# Mutating a minibinder against an Rrf2 family regulator

The target is an Rrf2 family transcriptional regulator from Pseudanabaena.

Target sequence: MELSCKVDYACIALLELATRHKLGKPTSVSEIAISQHIPIRYLDQVMAMLRRSGLIKSQRGAKGGYHLAREPWQIKLTDVVAALDGEPIQEQQNPESLTAEKAAVIDMWEIAKVASFDILHKHTLEDLLRKCEVKRQADVMFYI

Starting binder sequence: HEEEELEREADEVERALEALGRRSSYARLLLKYLRRFRRRRRASGGSSEASRRSLRAYVEALRRYVEEELEERQ

Predicted complex (target, then binder):
Amino acid sequence: MELSCKVDYACIALLELATRHKLGKPTSVSEIAISQHIPIRYLDQVMAMLRRSGLIKSQRGAKGGYHLAREPWQIKLTDVVAALDGEPIQEQQNPESLTAEKAAVIDMWEIAKVASFDILHKHTLEDLLRKCEVKRQADVMFYI
Amino acid sequence: HEEEELEREADEVERALEALGRRSSYARLLLKYLRRFRRRRRASGGSSEASRRSLRAYVEALRRYVEEELEERQ
């Protein structure tokens, strides 16, 4: 599973927690995995990384679960990327194996990625939650 | 000549991001990506016009962020 998949799972998990945030109840990994069709072993890994980063907290007890450590408007989307950040697969390989073609492609995607950070750091989990509400409304209208 | 100036500008941005990174995970992320980009650029020879354009765009974007953060601290 590539890093981008982990970030996707992390954002989805955080949105699940944000939806339940006002209820004050922790959310189990099982609930998220079932609701969002995420493999539970990957989700466990993602949740552990989010907890280590301070974005979520675990709740004590036999029915352990998670809740947000901050309000959704206090969580920048780049905070999530930073929590899951790792070296790209190409960076983990011997740099001497890079061809001009691979290097050019990597450079282009790195520039695009940093440009996306300019957008992402200006948005919060609350912004993403609102986009979900818009999507749910559009889905209802489509089926009417 | 243009290459040396661009490398100096990139160095300045790295230093600023290092300082900001003590309190900002976002600055640390940006620093990690800038260093990774420059490292690959040096390994590939680094002097083409396309490579310079790429580094310049990168540095300009990050410099804007750095300048905004430093002004907010005042």
């Amino acid at each position: 599973m590539e890093l981008s998949c982990k970030v996707d799972y992390a954002c989805i998990a955080l949105l699940e927690l944000a939806t339940r945030h006002k209820l004050g109840k922790p959310t189990s990994v099982s609930e998220i995995a079932i609701s969002q069709h995420i493999p539970i072993r990957y989700l466990d890994q993602v949740m552990a990384m989010l907890r280590r980063s301070g974005l979520i907290k675990s709740q004590r007890g036999a029915k352990g679960g998670y809740h947000l450590a901050r309000e959704p408007w206090q969580i920048k989307l780049t905070d999530v990327v930073a929590a899951l950040d790792g070296e790209p697969i190409q960076e983990q390989q011997n740099p001497e194996s890079l061809t001009a073609e691979k290097a050019a492609v990597i450079d282009m995607w790195e520039i695009a990625k940093v440009a996306s950070f300019d957008i992402l750091h200006k948005h919060t989990l609350e912004d993403l939650l609102r986009k979900c509400e818009v999507k749910r409304q559009a889905d209802v209208m489509f089926y009417i | 000549h243009e290459e040396e100036e661009l490398e100096r500008e990139a160095d300045e941005v790295e230093r600023a991001l290092e300082a900001l990174g003590r309190r900002s995970s976002y600055a640390r992320l940006l620093l990690k990506y800038l260093r990774r980009f420059r490292r690959r650029r040096r390994a590939s020879g680094g002097s083409s016009e396309a490579s310079r354009r790429s580094l310049r765009a990168y540095v300009e974007a990050l410099r804007r962020y750095v300048e905004e953060e430093l002004e907010e601290r005042q």

All structures and binding effects described here are computed predictions, not measurements.

## Y to E at position 26, R to K at position 40

The starting binder is the first reference. Its Y26 rests against target T78, F117 and H121, hydrogen bonding to H121 and the F117 backbone. Its R40 forms salt bridges with target E91, D107 and E110 and touches I106. Is this variant predicted to bind more strongly?

Prediction: No, it appears to bind more weakly, and both mutations are dropped. The binder cannot be placed reliably. A carboxylate may suit the surface around target F117 poorly, and lysine may bridge the acids less well, but the effects cannot be separated.

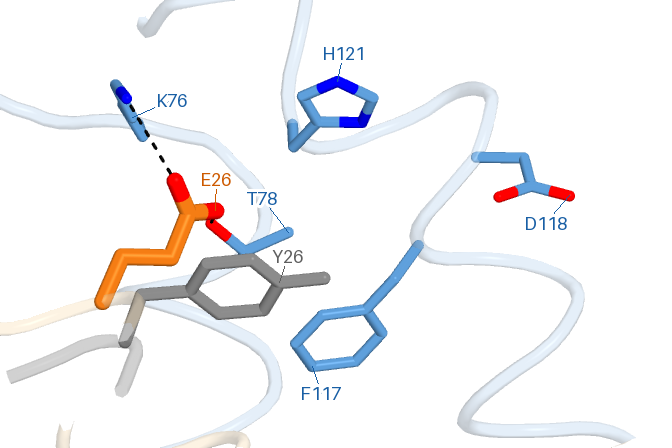
Y to E at position 26 near target T78, F117 and H121, with the old side chain gray, the new one orange and target residues blue. The close-ups each come from a single predicted structure, whose polar contacts are dashed; the text goes by what most predictions agree on, which may be fewer bonds.

## R to M at position 36, R to K at position 39

Binder R36 touches target E91, pairs with E110 and lies near the like-charged K113. Binder R39 has no lasting target contact. What do these mutations do to the strength of the complex?

Prediction: They weaken it, so the reference stays. The binding arrangement becomes uncertain. Losing the salt bridge at position 36 is a plausible cause, though neither mutation is tested alone.

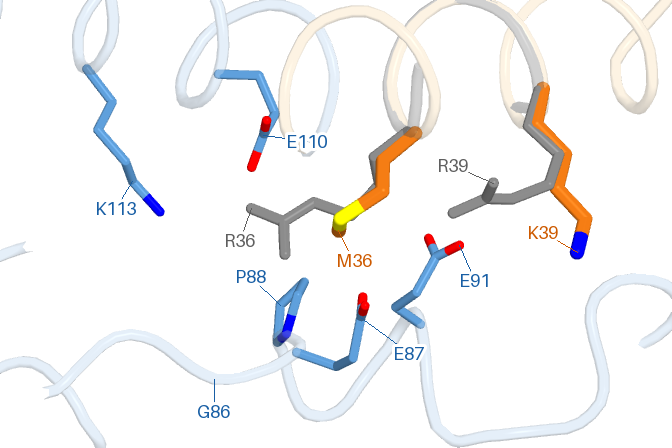
R to M at position 36 and R to K at position 39, laid onto the earlier design's pose, with target E91, E110 and K113.

## L to T at position 29

Binder L29, in the second helix, leans on target F117. Is binding enhanced by threonine here?

Prediction: No, it is diminished, and leucine stays. No dependable pose emerges. Threonine is shorter and more polar, so it probably covers the target's aromatic ring less well.

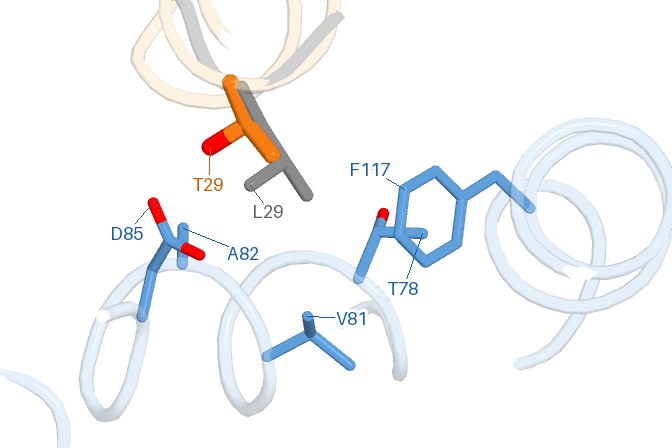
L to T at position 29, laid onto the earlier design's pose, with target A82, D85 and F117.

## L to F at position 30

The neighboring binder L30 also rests on target F117. Is binding preserved with phenylalanine?

Prediction: No, it is reduced, and the mutation is discarded. The binder's position is again unresolved. Both side chains are hydrophobic, so the rigid ring may simply be too bulky for this spot.

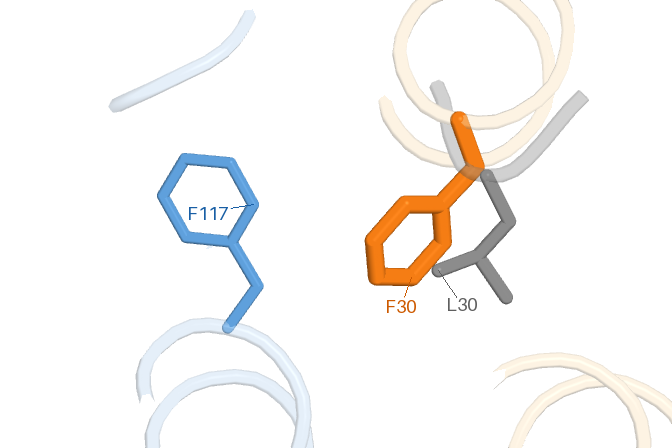
L to F at position 30 beside target F117.

## K to R at position 32, Y to M at position 33

Binder K32 only grazes target D85, G86 and E87. Binder Y33 hydrogen bonds to target D85 and lies against E110, K113, V114 and F117. Is this variant predicted to bind more strongly?

Prediction: Yes, it appears to, and it becomes the reference. R32 makes no consistent contact, while M33 sits against target E110, K113 and F117. Binder Y65 gains contact with target H121, although binder Y26 loses its hydrogen bonds. Flexible methionine may let the helices settle better, but the credit belongs to the pair.

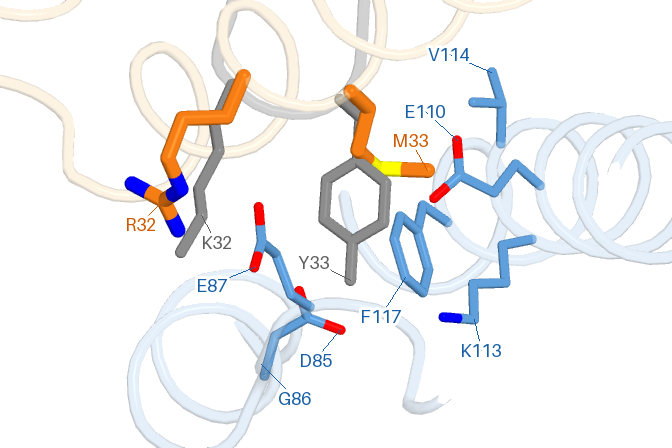
Y to M at position 33 and K to R at position 32, with target D85, E110, K113 and F117.

## Y to F at position 26, E to K at position 69

Binder Y26 still touches target T78, F117 and H121. Binder E69, in the third helix, forms a salt bridge with target K76 and a hydrogen bond with H121. What do these mutations do to the strength of the complex?

Prediction: They weaken it, and neither is kept. F26 retains target T78 and F117 but loses H121, while K69 places a positive charge beside target K76. Turning attraction into repulsion is a likely cost, though position 26 may contribute.

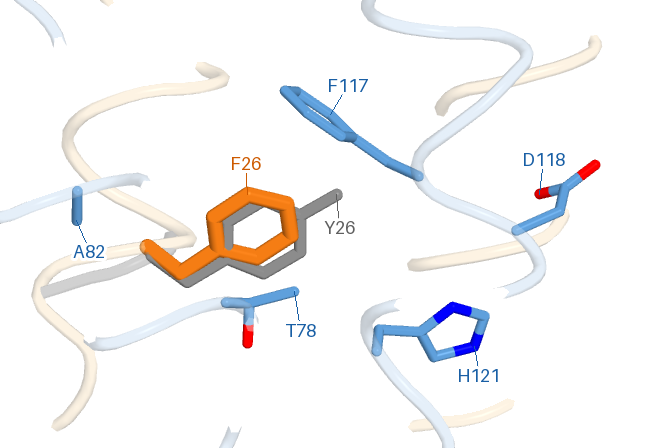
Y to F at position 26 with target T78, F117 and H121.

## S to F at position 44

Binder S44, late in the second helix, has no regular contact with the target. Is binding enhanced by phenylalanine here?

Prediction: Yes, it is enhanced, giving a new reference. F44 settles onto target L98, T99, A100 and A103. The ring probably buries a largely nonpolar patch beyond serine's reach, outweighing a few contacts lost at binder M33 and R36.

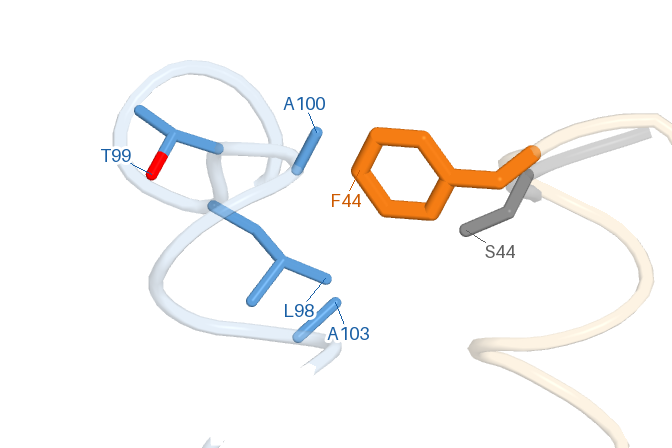
S to F at position 44 with target L98, T99, A100 and A103.

## R to D at position 40, F to H at position 44, E to R at position 68

Binder R40 pairs with target D107 and E110 and lies along L98, A103 and I106. Binder F44 covers the adjoining patch, and binder E68 pairs with target K122 near D118. Is binding preserved in this variant?

Prediction: No, it is greatly reduced, and the reference stands. No trustworthy pose is found. Aspartate would face acids, histidine is more polar than phenylalanine, and arginine would face a lysine, so any of them could contribute.

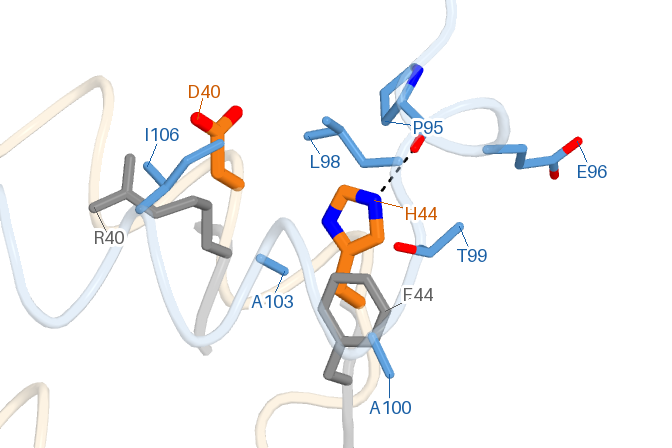
F to H at position 44 and R to D at position 40, with target L98, A100, A103 and I106.

## R to K at position 36

Binder R36 forms a salt bridge with target E110. Is the lysine variant predicted to bind more strongly?

Prediction: No, it appears to bind more weakly, so arginine remains. K36 loses the bridge and merely brushes target E91, although binder Y58 gains a hydrogen bond to target E110. Charge alone seems insufficient; arginine's reach and broad guanidinium group probably matter.

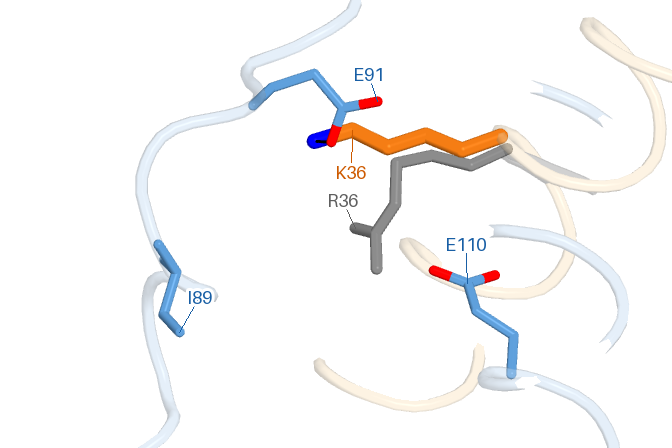
R to K at position 36 with target E91 and E110.

## S to R at position 25, L to M at position 29, A to L at position 61

Binder S25 and A61 make only glancing contact with target A82 and V114, respectively. Binder L29 now rests on target D85. What do these mutations do to the strength of the complex?

Prediction: They strengthen it, and the variant becomes the reference. R25 reaches target S53 and A82, M29 spans V81, A82, D85 and F117, and L61 covers V114 and A115. Longer side chains appear to fill gaps, although their individual shares are unknown.

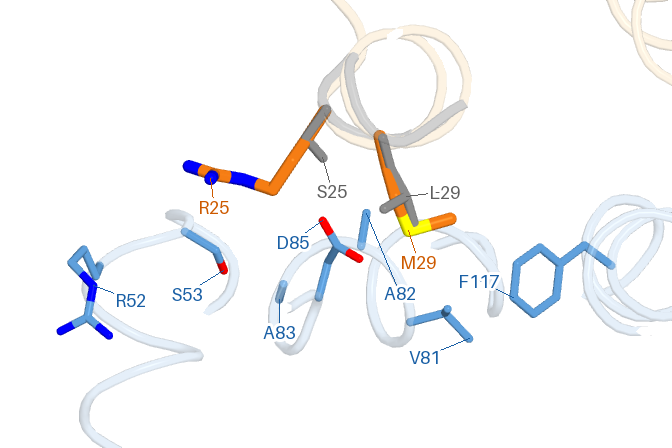
L to M at position 29 and S to R at position 25, with target S53, V81, A82, D85 and F117.

## R to K at position 25

Binder R25 lies against target S53 and A82. Is binding enhanced by lysine here?

Prediction: No, it is essentially unaltered, and R25 stays. K25 keeps target S53 and loses A82. With no salt bridge at stake, either long basic side chain seems adequate.

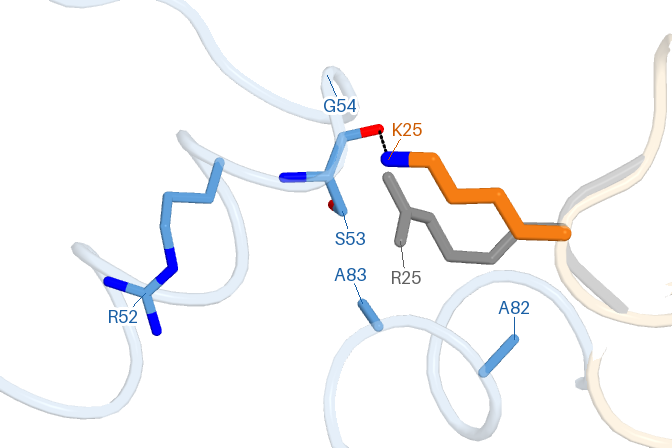
R to K at position 25 with target S53 and A82.

## F to W at position 37, R to L at position 40

Binder F37 sits on target D107 and I111. Binder R40 bridges target E91, D107 and E110 while touching L98, A103 and I106. Is binding preserved in this variant?

Prediction: No, it is reduced, and both mutations are set aside. W37 hydrogen bonds to target D107 and touches E110 but leaves I111. L40 contacts only target Q93. The lost salt bridges probably outweigh the new hydrogen bond, though tryptophan may carry its own cost.

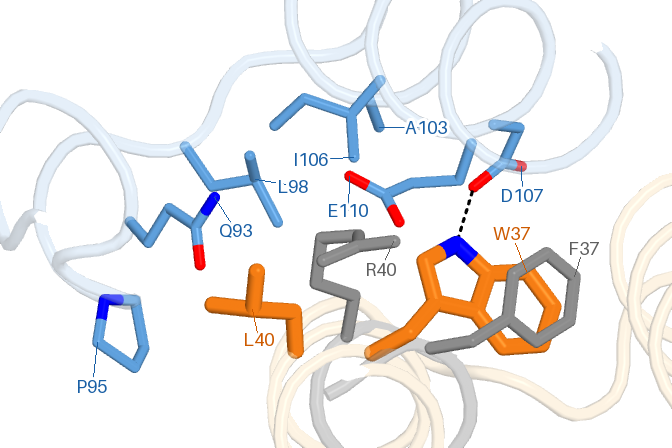
R to L at position 40 and F to W at position 37, with target Q93, D107 and E110.

## E to L at position 7, Y to P at position 26

Binder E7, in the first helix, has no stable target contact. Binder Y26 lies against target T78, F117 and H121. Is this variant predicted to bind more strongly?

Prediction: Yes, it appears to, and it takes over as the reference. L7 stays off the target, P26 nestles against target T78 and A82, and binder L30 regains target F117. Proline is often well tolerated near a helix's start and may fit compactly here, but an indirect effect of L7 cannot be excluded.

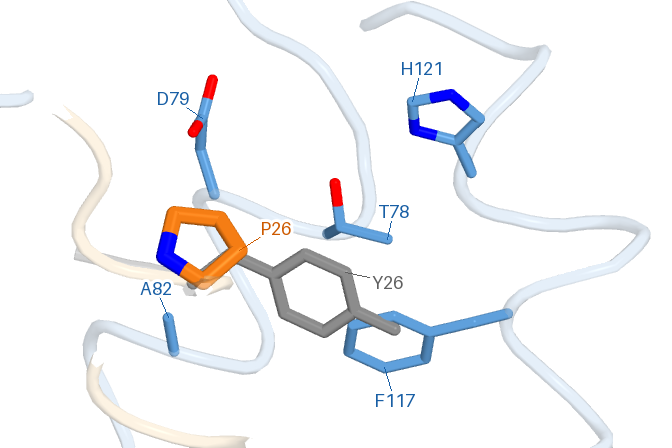
Y to P at position 26 with target T78, A82, F117 and H121.

## E to H at position 68

Binder E68 now only skims target H121 and K122. What does histidine do to the strength of the complex?

Prediction: Nothing notable, so E68 is retained. H68 touches and hydrogen bonds to target H121, while binder R64 loses its packing against target D118. The gain and loss may cancel.

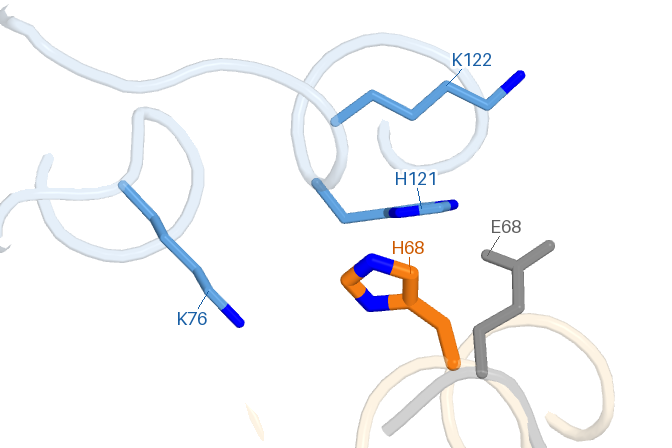
E to H at position 68 with target H121 and K122.

## R to Q at position 32

Binder R32 forms a salt bridge with target D85 in the current reference. Is binding enhanced by glutamine here?

Prediction: No, it is essentially unaltered, and the reference stays. Q32 has no persistent target contact. The bridge, absent when R32 first appeared, seems to contribute little.

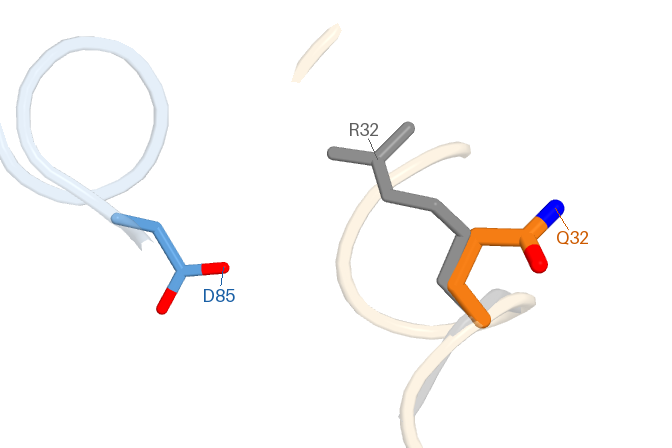
R to Q at position 32 with target D85.

## Y to M at position 58

Binder Y58, in the third helix, rests on target I111 and V114. Is binding preserved with methionine?

Prediction: It is preserved and improved, making this variant the reference. M58 keeps both contacts and adds target E110. A flexible nonpolar chain probably follows this surface more closely than a rigid ring.

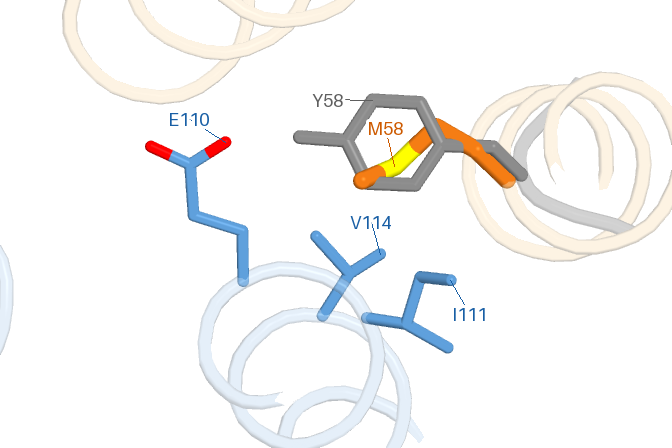
Y to M at position 58 with target E110, I111 and V114.

## R to Q at position 40

Binder R40 pairs with target E91, D107 and E110 and runs along L98, A103 and I106. Is the glutamine variant predicted to bind more strongly?

Prediction: No, it appears to bind far more weakly, and R40 stays. Q40 touches target L98 and A103 and hydrogen bonds to D107 and the A103 backbone, but the salt bridges vanish. Neutral hydrogen bonds apparently cannot replace them, consistent with the setback in every variant that removes this arginine.

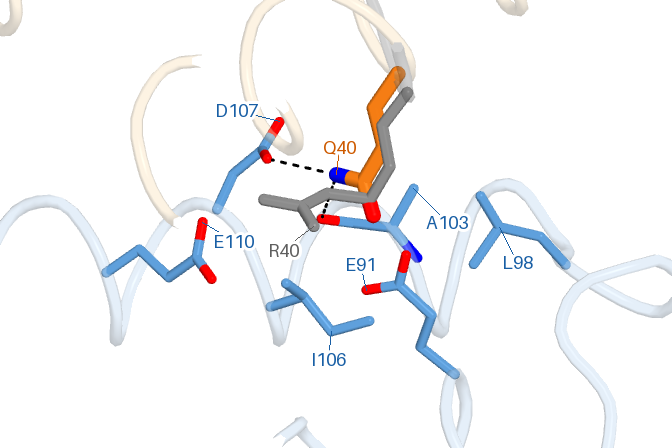
R to Q at position 40 with target E91, A103, D107 and E110.

## What this target wants from a binder

The best design is the variant with Y to M at position 58, which also carries L7, R25, P26, M29, R32, M33, F44 and L61. It is predicted to bind far better than the starting binder, with a confidently modelled interface.

Final binder sequence: HEEEELLREADEVERALEALGRRSRPARMLLRMLRRFRRRRRAFGGSSEASRRSLRAMVELLRRYVEEELEERQ

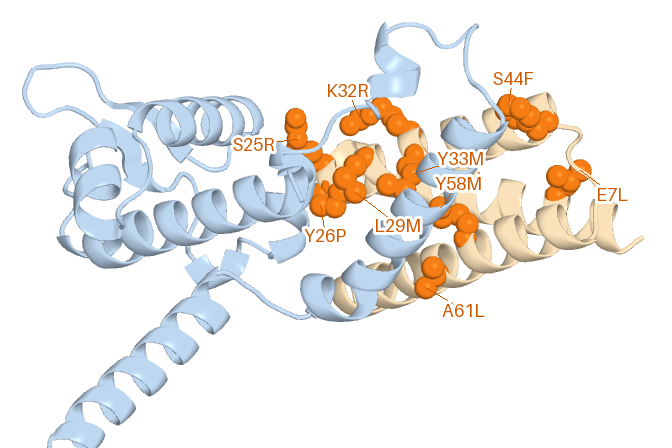
The final complex, with the target pale blue, the binder pale orange and side chains that differ from the start as orange spheres.

The predictions favor arginine at binder positions 36 and 40, facing the acidic cluster of target E91, D107 and E110. Around these, they favor nonpolar side chains: F44 on the patch from target L98 to A103, M58 on I111 and V114, and L30 on F117. Binder F37 also covers target I111. Binder P26, M29, M33 and L61 extend the packing from target T78 and A82 to V114 and A115, though each arrives alongside other mutations.

At the edges, binder positions 25, 32 and 68 tolerate the polar substitutions tested singly, while an acid at position 69 appears to suit target K76.

The predictions argue against replacing either key arginine, even with lysine, and against a short polar residue at position 29, an aromatic ring at position 30, or like charges facing each other across the interface.